The binder covers a largely helical surface of the large ribosomal subunit protein uL22c from flowering plants (Mesangiospermae). On this surface, nonpolar methionine, isoleucine and leucine side chains lie among arginines, glutamates, a glutamine and several tyrosines.

Target sequence: MTNQKTVADTSSKKNSNSSKEIRVVGKRMGISFLKAQRIIDQIRGRSYEETLMILELMPYRASYLILKLVYSAAANANHNMGLNEANLVLTSAEVNKGIIVKRLRPRAQGRSYMIKRPTCHIKIVLKEKSFMDQSKT

The starting design is a 66-residue minibinder with three helices: DPIAGFAEYHRNFLRRYPSEAARRLERRNRELLAKEGPPSRAEIRELRRLNDELIAEYRRRRAANQ

Predicted structure:
């Protein structure tokens, strides 16, 4: 609940390519670029179901944040465009470096120290399987 | 909520039915996360193959549980 810094500011975007898709951007996600890239490279091009399986296996905070982003995107696709979540595919996934967020961390001894938290931006695109193959059959 | 049910099933499945495929993938992910820089193309192909093996195992076990 209190960890809501990974906000997916998404809306369904109608494309002119005769297929329905949704694009989601996670801005300033609390994941280093390199860690996010490694995870994204494993899930790019996979079905939504396979993506969930892979991300759930990874007990890392970075994979959980990406899982939440993907889950939110799929829910938006279903709610806003009526797409079947079970048939969604991650057709595109990108990671870009973000700013470094500096935090003072309070300690039990009353002292504080500086924590640097890298961020990144993650953009994913979901399409339904039935509409992603432009070659028909 | 099908997403919440799926996530709970997945976590419980791994905890209840650990497999060498799952452990191998987790170990390899941890190793590559600890090294400097991005993984090579060959390392990514290796991870994706391990992912495929894990997914295939889950699907077989899920079908057998019906």
């Amino acid at each position: 609940m209190t960890n809501q810094k990974t906000v997916a500011d998404t809306s369904s975007k109608k494309n002119s390519n005769s297929s329905k898709e949704i694009r989601v951007v996670g801005k300033r996600m609390g994941i280093s670029f390199l860690k996010a890239q490694r995870i994204i490279d494993q899930i790019r091009g996979r079905s939504y179901e396979e993506t969930l399986m892979i991300l759930e296996l990874m007990p890392y905070r970075a994979s959980y944040l990406i899982l939440k982003l993907v889950y939110s995107a799929a829910a938006n696709a279903n709610h806003n465009m009526g797409l079947n979540e079970a048939n969604l595919v991650l057709t595109s996934a990108e990671v870009n470096k973000g700013i470094i967020v500096k935090r003072l961390r309070p300690r039990a001894q009353g002292r504080s120290y500086m924590i640097k938290r890298p961020t990144c931006h993650i953009k994913i695109v979901l399409k339904e399987k039935s509409f992603m193959d432009q070659s028909k059959t | 909520d099908p997403i919440a049910g799926f996530a709970e099933y997945h976590r419980n499945f791994l905890r209840r039915y650990p497999s060498e495929a799952a452990r191998r993938l987790e170990r390899r992910n941890r190793e590559l996360l600890a090294k400097e820089g991005p993984p090579s193309r060959a390392e990514i192909r290796e991870l994706r193959r391990l992912n495929d093996e894990l997914i295939a195992e889950y699907r077989r076990r899920r079908a057998a549980n019906q």

Every structure and outcome described here is computed, and none is measured. Binder helix 3 supplies much of the starting interface, meeting the target from Asp41 to Leu57, while the other helices and the loops add further contacts. Each candidate is made from, and compared with, the best design so far, called the parent.

The first candidate changes binder arginine 30 to isoleucine and proline 38 to tryptophan, a pair predicted to be severely damaging. In the parent, Arg30 shares a backbone hydrogen bond with target Tyr60, and the loop residue Pro38 rests on target Leu34. The candidate has no reliable modelled position on the target, and the two effects cannot be separated.

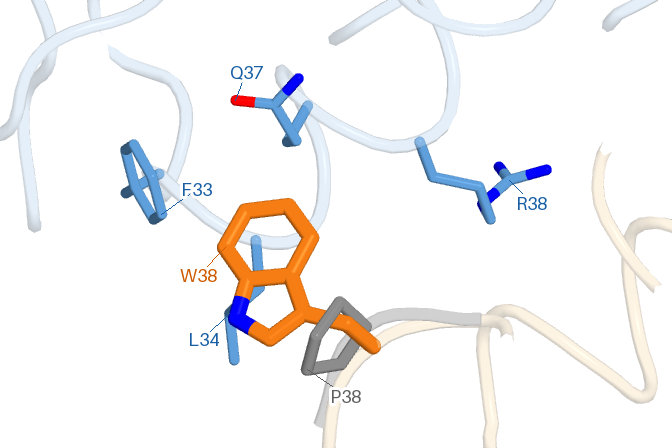
Proline 38 to tryptophan, overlaid on the parent's pose near target Leu34 and Arg38, with the old side chain gray, the new one orange and target residues blue. The close-ups each come from a single predicted structure, whose polar contacts are dashed; only those that persist from model to model count as bonds in the text.

Changing binder alanine 22 to valine and aspartate 52 to leucine is also predicted to be severely damaging. Ala22 in helix 2 only grazes target Leu57, whereas Asp52 in helix 3 forms a salt bridge with target Arg46. Leucine cannot supply that charge, which may explain why no convincing complex emerges, although the valine could contribute.

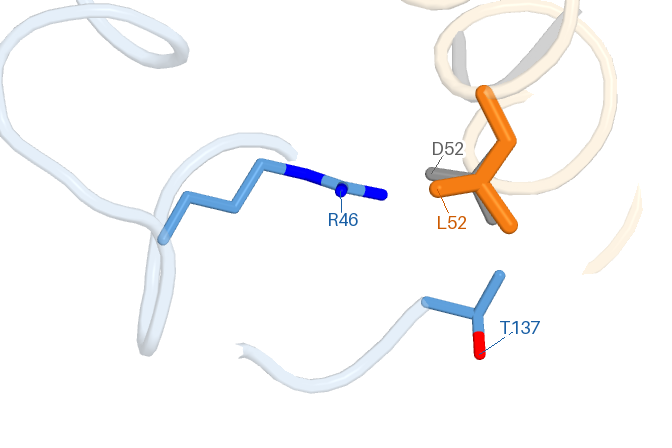
Aspartate 52 to leucine, with target Arg46 and Thr137.

A single replacement in binder helix 3, isoleucine 55 to tyrosine, is predicted to be highly damaging. The isoleucine fits against target Glu50, Met53 and Ile54. With tyrosine the binder cannot be placed with confidence, suggesting that a long aromatic side chain is too bulky for this site.

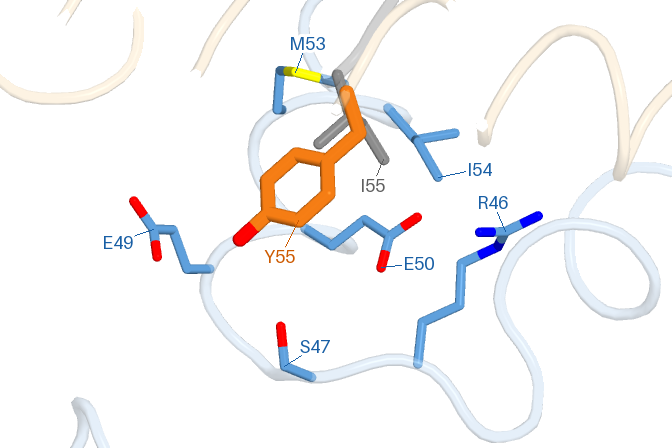
Isoleucine 55 to tyrosine, near target Glu50, Met53 and Ile54.

Binder alanine 64 to glutamate is predicted to be tolerated, without benefit. Neither residue makes a lasting target contact from this position near the end of helix 3. Binder Leu33 loses its packing on target Arg38 at no apparent cost, and the starting design remains the parent.

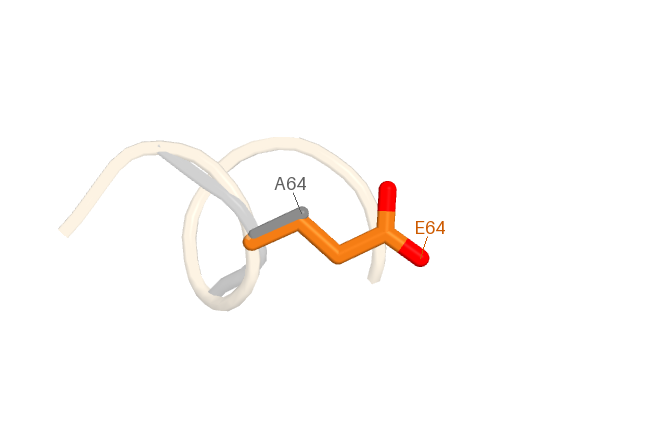
Alanine 64 to glutamate, with no target residue near enough to draw.

In binder helix 2, asparagine 29 to histidine is predicted to be damaging. The asparagine hydrogen-bonds to target Gln42; the histidine instead lies against target Met58, Pro59 and Tyr60 and hydrogen-bonds to the tyrosine. Binder Leu33 and Arg48 also stop packing on target Arg38 and Gln42, respectively. The new contacts apparently do not repay these losses.

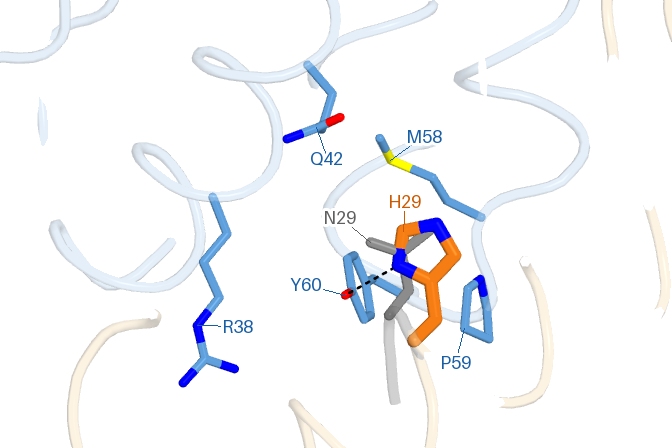
Asparagine 29 to histidine, among target Gln42, Met58, Pro59 and Tyr60.

For binder aspartate 52 to proline, the predicted effect is severely damaging, and no dependable pose remains. Proline removes the salt bridge to target Arg46 and, lacking a backbone amide hydrogen, may distort helix 3. The missing negative charge is a possible cause shared with the earlier leucine candidate.

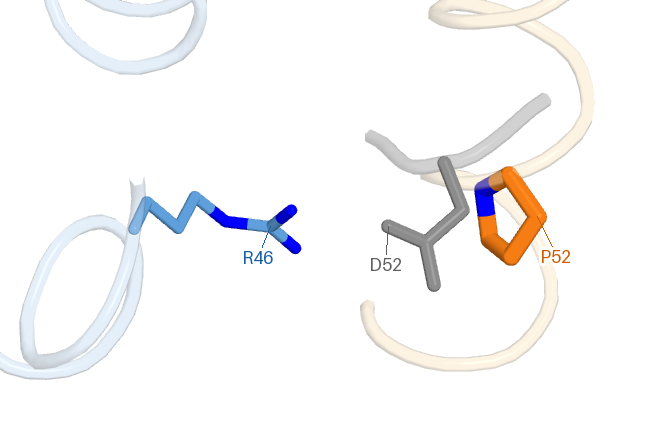
Aspartate 52 to proline, overlaid on the parent's pose beside target Arg46.

The next candidate combines binder histidine 10 to isoleucine, asparagine 29 to serine, arginine 48 to lysine and isoleucine 55 to glutamine. It is predicted to be highly damaging, leaving the binder's placement uncertain. In the parent, His10 touches target Met53 and Glu56, Asn29 bonds to target Gln42, and Ile55 covers a partly nonpolar patch. Binder Arg48 hydrogen-bonds to the target backbone at Asp41, Gln42 and Arg44. Lysine keeps the charge but lacks arginine's broad array of hydrogen-bond donors, one of several plausible causes.

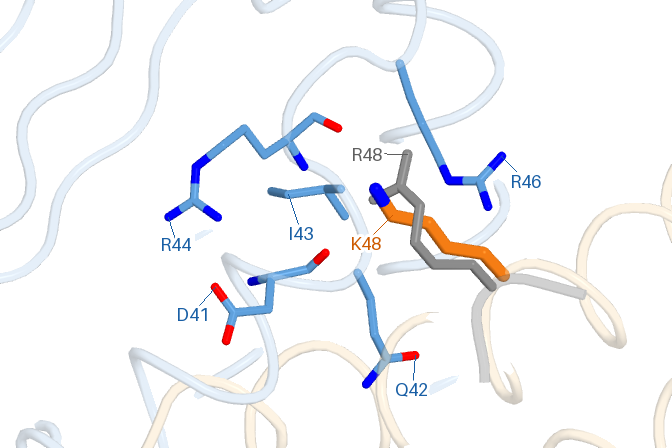
Arginine 48 to lysine, overlaid on the parent's pose near target Asp41, Gln42 and Arg44.

Binder arginine 48 to lysine recurs alongside alanine 7 to glutamate, glutamate 26 to methionine and isoleucine 44 to valine. This set, too, is predicted to be severely damaging and yields no trustworthy complex. The parent's Ala7 and Glu26 only brush the target, while its Ile44 leans on target Asp41. Suspicion falls on the lysine common to both candidates, but neither isolates it.

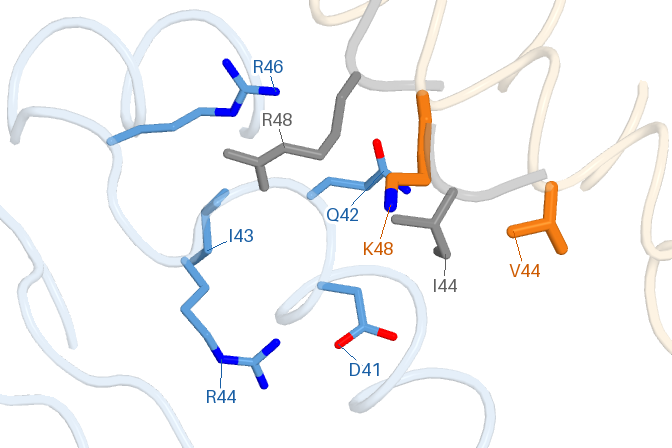
Arginine 48 to lysine and isoleucine 44 to valine, with target Asp41, Gln42, Arg44 and Arg46.

Binder leucine 33 to aspartate, in helix 2, is predicted to be advantageous. The leucine lies against target Arg38 and Tyr60. Aspartate keeps the packing on Arg38 and forms salt bridges with both that arginine and target Lys35, while binder Leu47 also comes against Arg38. A carboxylate seems to suit this positively charged patch better than a hydrocarbon does. This candidate becomes the parent.

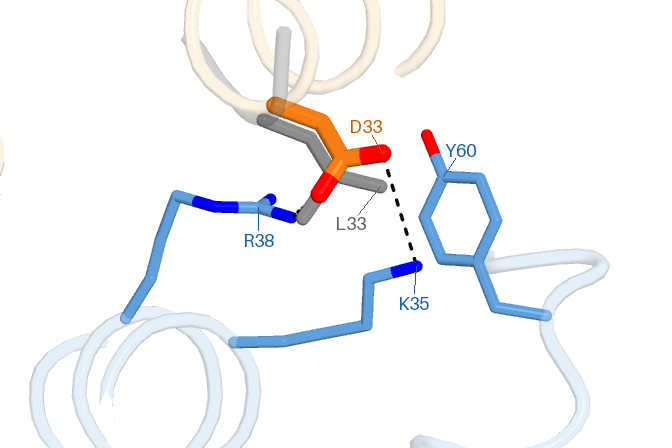
Leucine 33 to aspartate, with target Lys35, Arg38 and Tyr60.

A charge reversal in the binder, arginine 48 to aspartate, is predicted to be damaging. Arg48 sits close to the like charge of target Arg46, so an acid might seem a better partner. Yet the short aspartate hardly reaches Arg46 and cannot donate the arginine's hydrogen bonds to the target backbone. Those bonds probably outweigh the repulsion.

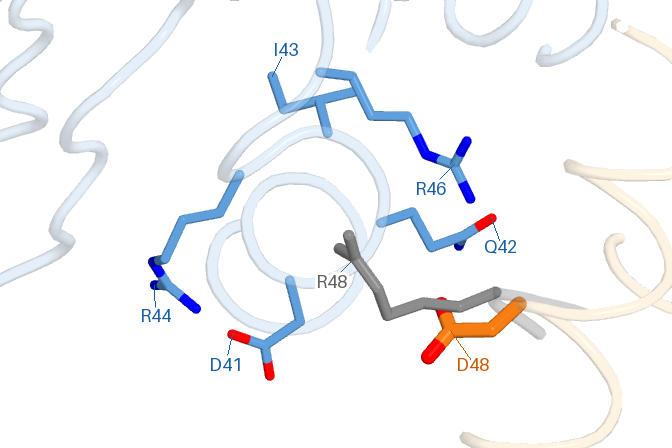
Arginine 48 to aspartate, near target Asp41, Gln42, Arg44 and Arg46.

Together, binder arginine 11 to phenylalanine, leucine 25 to phenylalanine, aspartate 52 to histidine and arginine 59 to glutamate are predicted to be severely damaging. The first two positions have only glancing contacts in the parent, but Asp52 and Arg59 form salt bridges with target Arg46 and Glu50, respectively. Losing both pairs and setting one glutamate beside another could account for the absence of a well-defined pose.

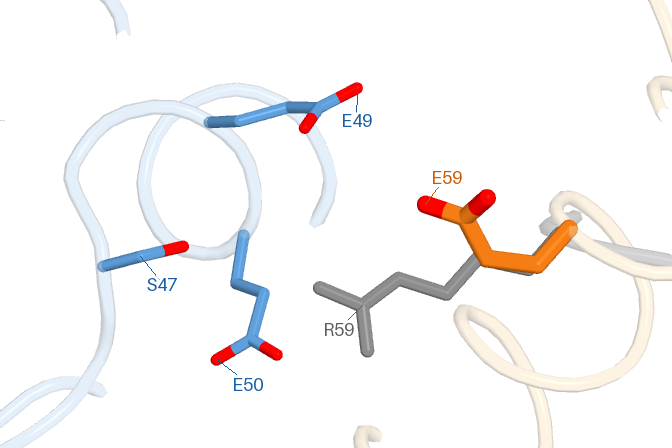
Arginine 59 to glutamate, overlaid on the parent's pose near target Ser47, Glu49 and Glu50.

Binder isoleucine 55 to phenylalanine is predicted to be damaging. The ring retains contact with target Glu50, Met53 and Ile54 and also reaches Arg46. Elsewhere, however, binder Asp33 loses its salt bridge to target Lys35, and binder Asn29 parts from target Tyr60. As with tyrosine, the extra bulk may prevent the binder from seating well.

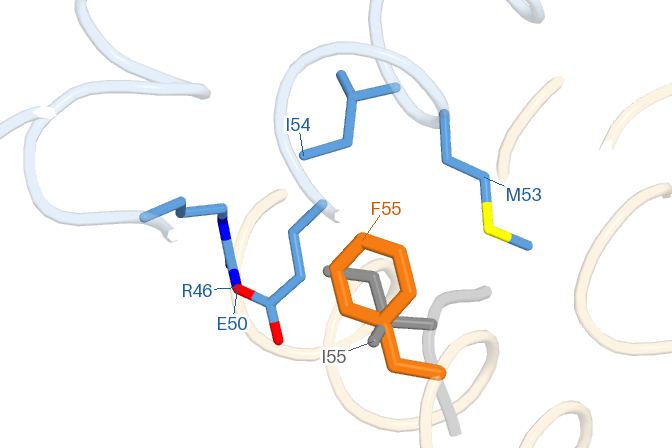
Isoleucine 55 to phenylalanine, with target Arg46, Glu50, Met53 and Ile54.

Another candidate changes binder histidine 10 to arginine, tyrosine 17 to asparagine, asparagine 29 to histidine and proline 39 to leucine. The combination is predicted to be advantageous, and all four replacements pass into the new parent. Arg10 in helix 1 adds a salt bridge to target Glu56, which the histidine only touches. His29 again settles against target Met58, Pro59 and Tyr60, and position 17 still has no stable contact. Leu39 preserves packing on target Arg38, which gains backbone hydrogen bonds with binder Leu32, Lys35 and Gly37. Since His29 alone is damaging in the starting design, its effect may depend on context or be offset here; no single replacement can be credited.

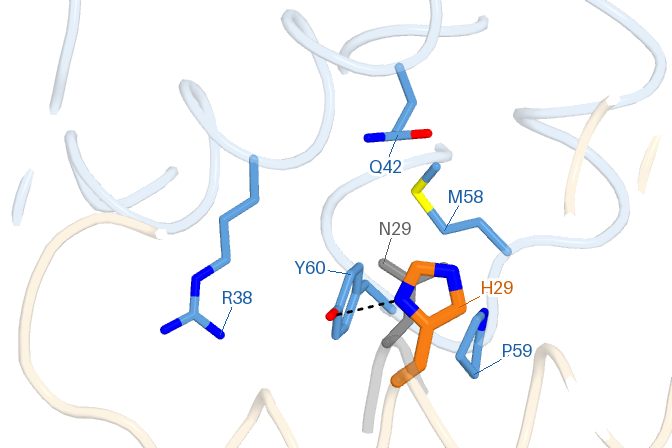
Asparagine 29 to histidine, with target Arg38, Gln42, Met58, Pro59 and Tyr60.

In a binder loop, leucine 14 to phenylalanine is predicted to be neutral. Both side chains rest on target Leu57, which appears to accept either nonpolar partner. The parent keeps its leucine.

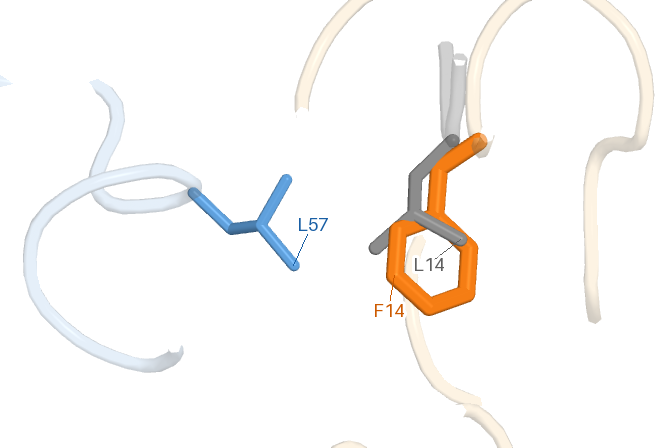
Leucine 14 to phenylalanine, beside target Leu57.

Combining binder alanine 7 to glutamate, arginine 10 to histidine, leucine 39 to proline and isoleucine 55 to phenylalanine is predicted to be highly damaging, with no credible pose. Two replacements restore starting residues, giving up the Arg10 salt bridge to target Glu56. Binder Glu7 may repel that same glutamate, and Phe55 is unfavorable by itself in an earlier parent, so several penalties could be accumulating.

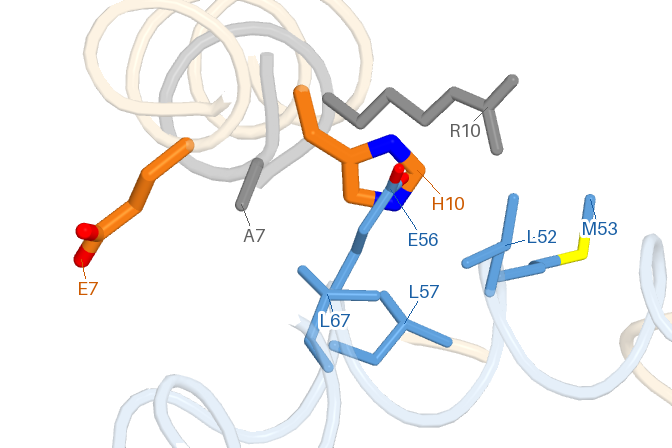
Arginine 10 to histidine and alanine 7 to glutamate, near target Met53, Glu56 and Leu57.

Near the binder's amino terminus, isoleucine 3 to leucine is predicted to be tolerated. The isoleucine contacts target Leu67, Lys68 and Tyr71, whereas the leucine finds no steady partner. Helix 1 may compensate, as binder Phe6 meets target Leu67 and binder Tyr9 meets target Met53. With no net gain, the parent is retained.

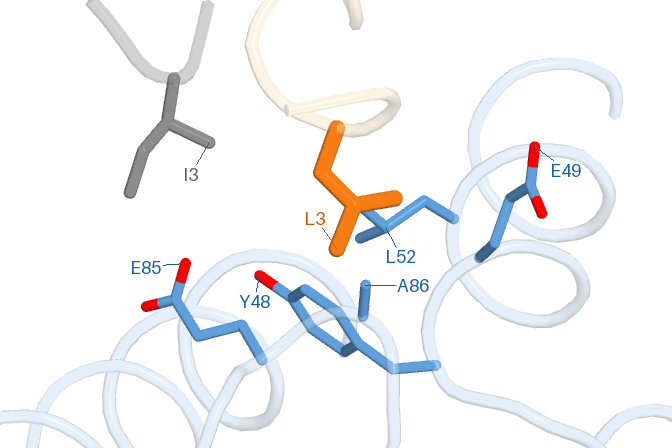
Isoleucine 3 to leucine, with the parent overlaid on the new pose near target Tyr48, Glu49 and Leu52.

The pairing of binder alanine 7 to proline with asparagine 51 to threonine is predicted to be damaging. In helix 3, threonine touches target Arg46 and Ile54 but lacks the asparagine's hydrogen bond to target Gln42. Proline may disturb helix 1, where binder Arg10 loses its packing and salt bridge with target Glu56. Either replacement could be responsible.

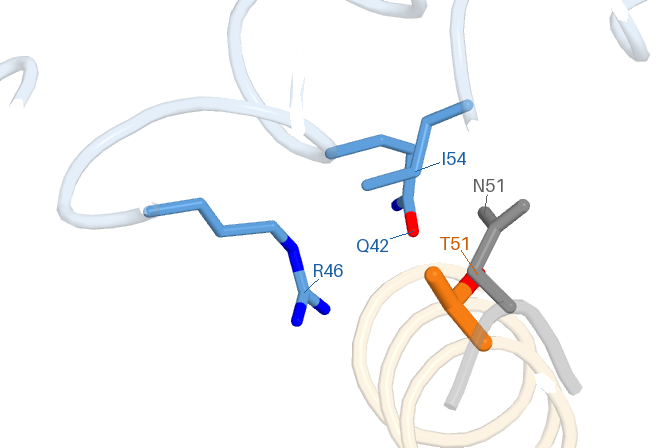
Asparagine 51 to threonine, with target Gln42, Arg46 and Ile54.

Binder arginine 16 to proline is predicted to be advantageous and is carried forward. Neither residue has a stable target contact, so direct interactions do not explain the result. Proline may stiffen this loop and reposition helix 1, where binder Tyr9 now lies against target Met53 and Glu56 and hydrogen-bonds to the Met53 backbone.

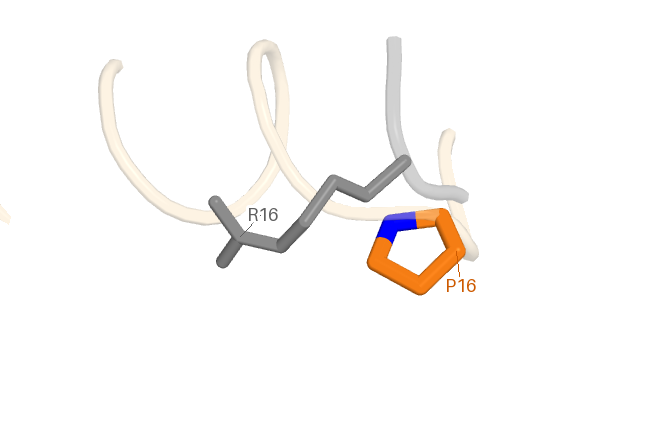
Arginine 16 to proline, with no target residue near enough to draw.

On this parent, binder isoleucine 3 to leucine and leucine 14 to phenylalanine are together predicted to be advantageous, and both are kept. The pose shifts, and position 3 trades target Glu49 and Leu52 for Lys68 and Ser72. Binder Pro2 also reaches target Ser72, binder Gly5 makes a backbone hydrogen bond with target Tyr71, and binder Phe6 leaves target Leu52 and Glu56 and meets Tyr64. Position 14 has no persistent contact before or after. Each replacement alone is merely tolerated in the preceding parent, so the gain may depend on their pairing or on Pro16.

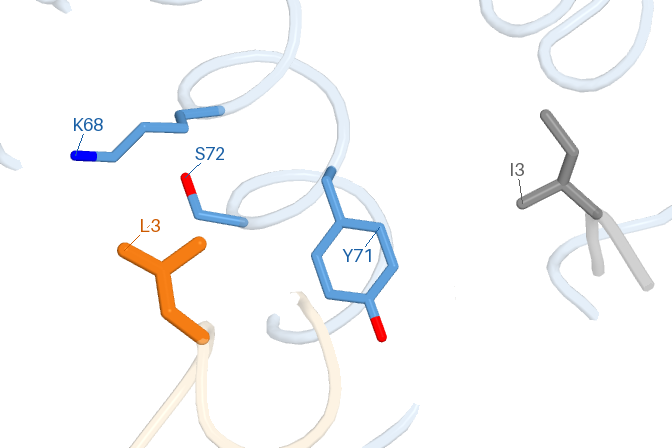
Isoleucine 3 to leucine, with the parent overlaid on the new pose near target Lys68, Tyr71 and Ser72.

This candidate is the best overall, with a confidently modelled interface and a large predicted advantage over the starting design. It carries the new residues Leu3, Arg10, Phe14, Pro16, Asn17, His29, Asp33 and Leu39.

Final sequence: DPLAGFAEYRRNFFRPNPSEAARRLERRHRELDAKEGPLSRAEIRELRRLNDELIAEYRRRRAANQ

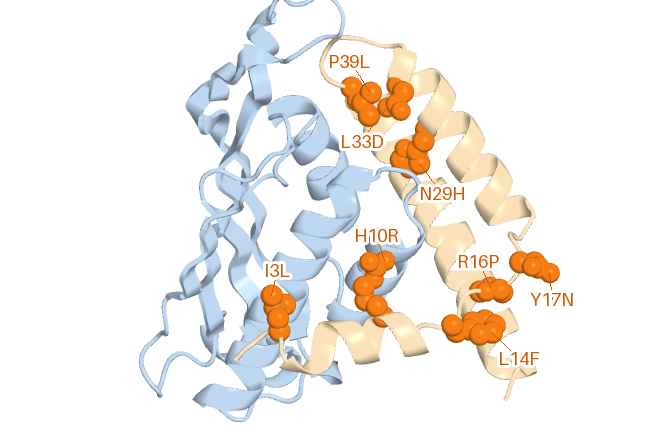
The final complex, with the target pale blue, the binder pale orange and side chains that differ from the start shown as orange spheres.

Against this target, the predictions favor preserving the contact face of binder helix 3. It offers an arginine at 48 to the target backbone, an asparagine at 51 to target Gln42, an acid at 52 to target Arg46, and positive charges at 59 and 62 to the target's Glu49 and Glu50 patch. Position 55 is best served by a compact aliphatic side chain against target Met53 and Ile54. Single replacements support the choices at 48, 52 and 55; the rest are inferred from contacts or combined changes.

Beyond that helix, the predictions favor an acid at binder position 33 beside target Arg38 and a proline in the loop at 16. With less certainty, they favor an arginine at 10 facing target Glu56 and aromatic side chains at 6 and 9 near target Tyr71. They disfavor aromatic bulk at binder position 55, loss of the arginine at 48 or the acid at 52, and probably proline within the helices that meet the target.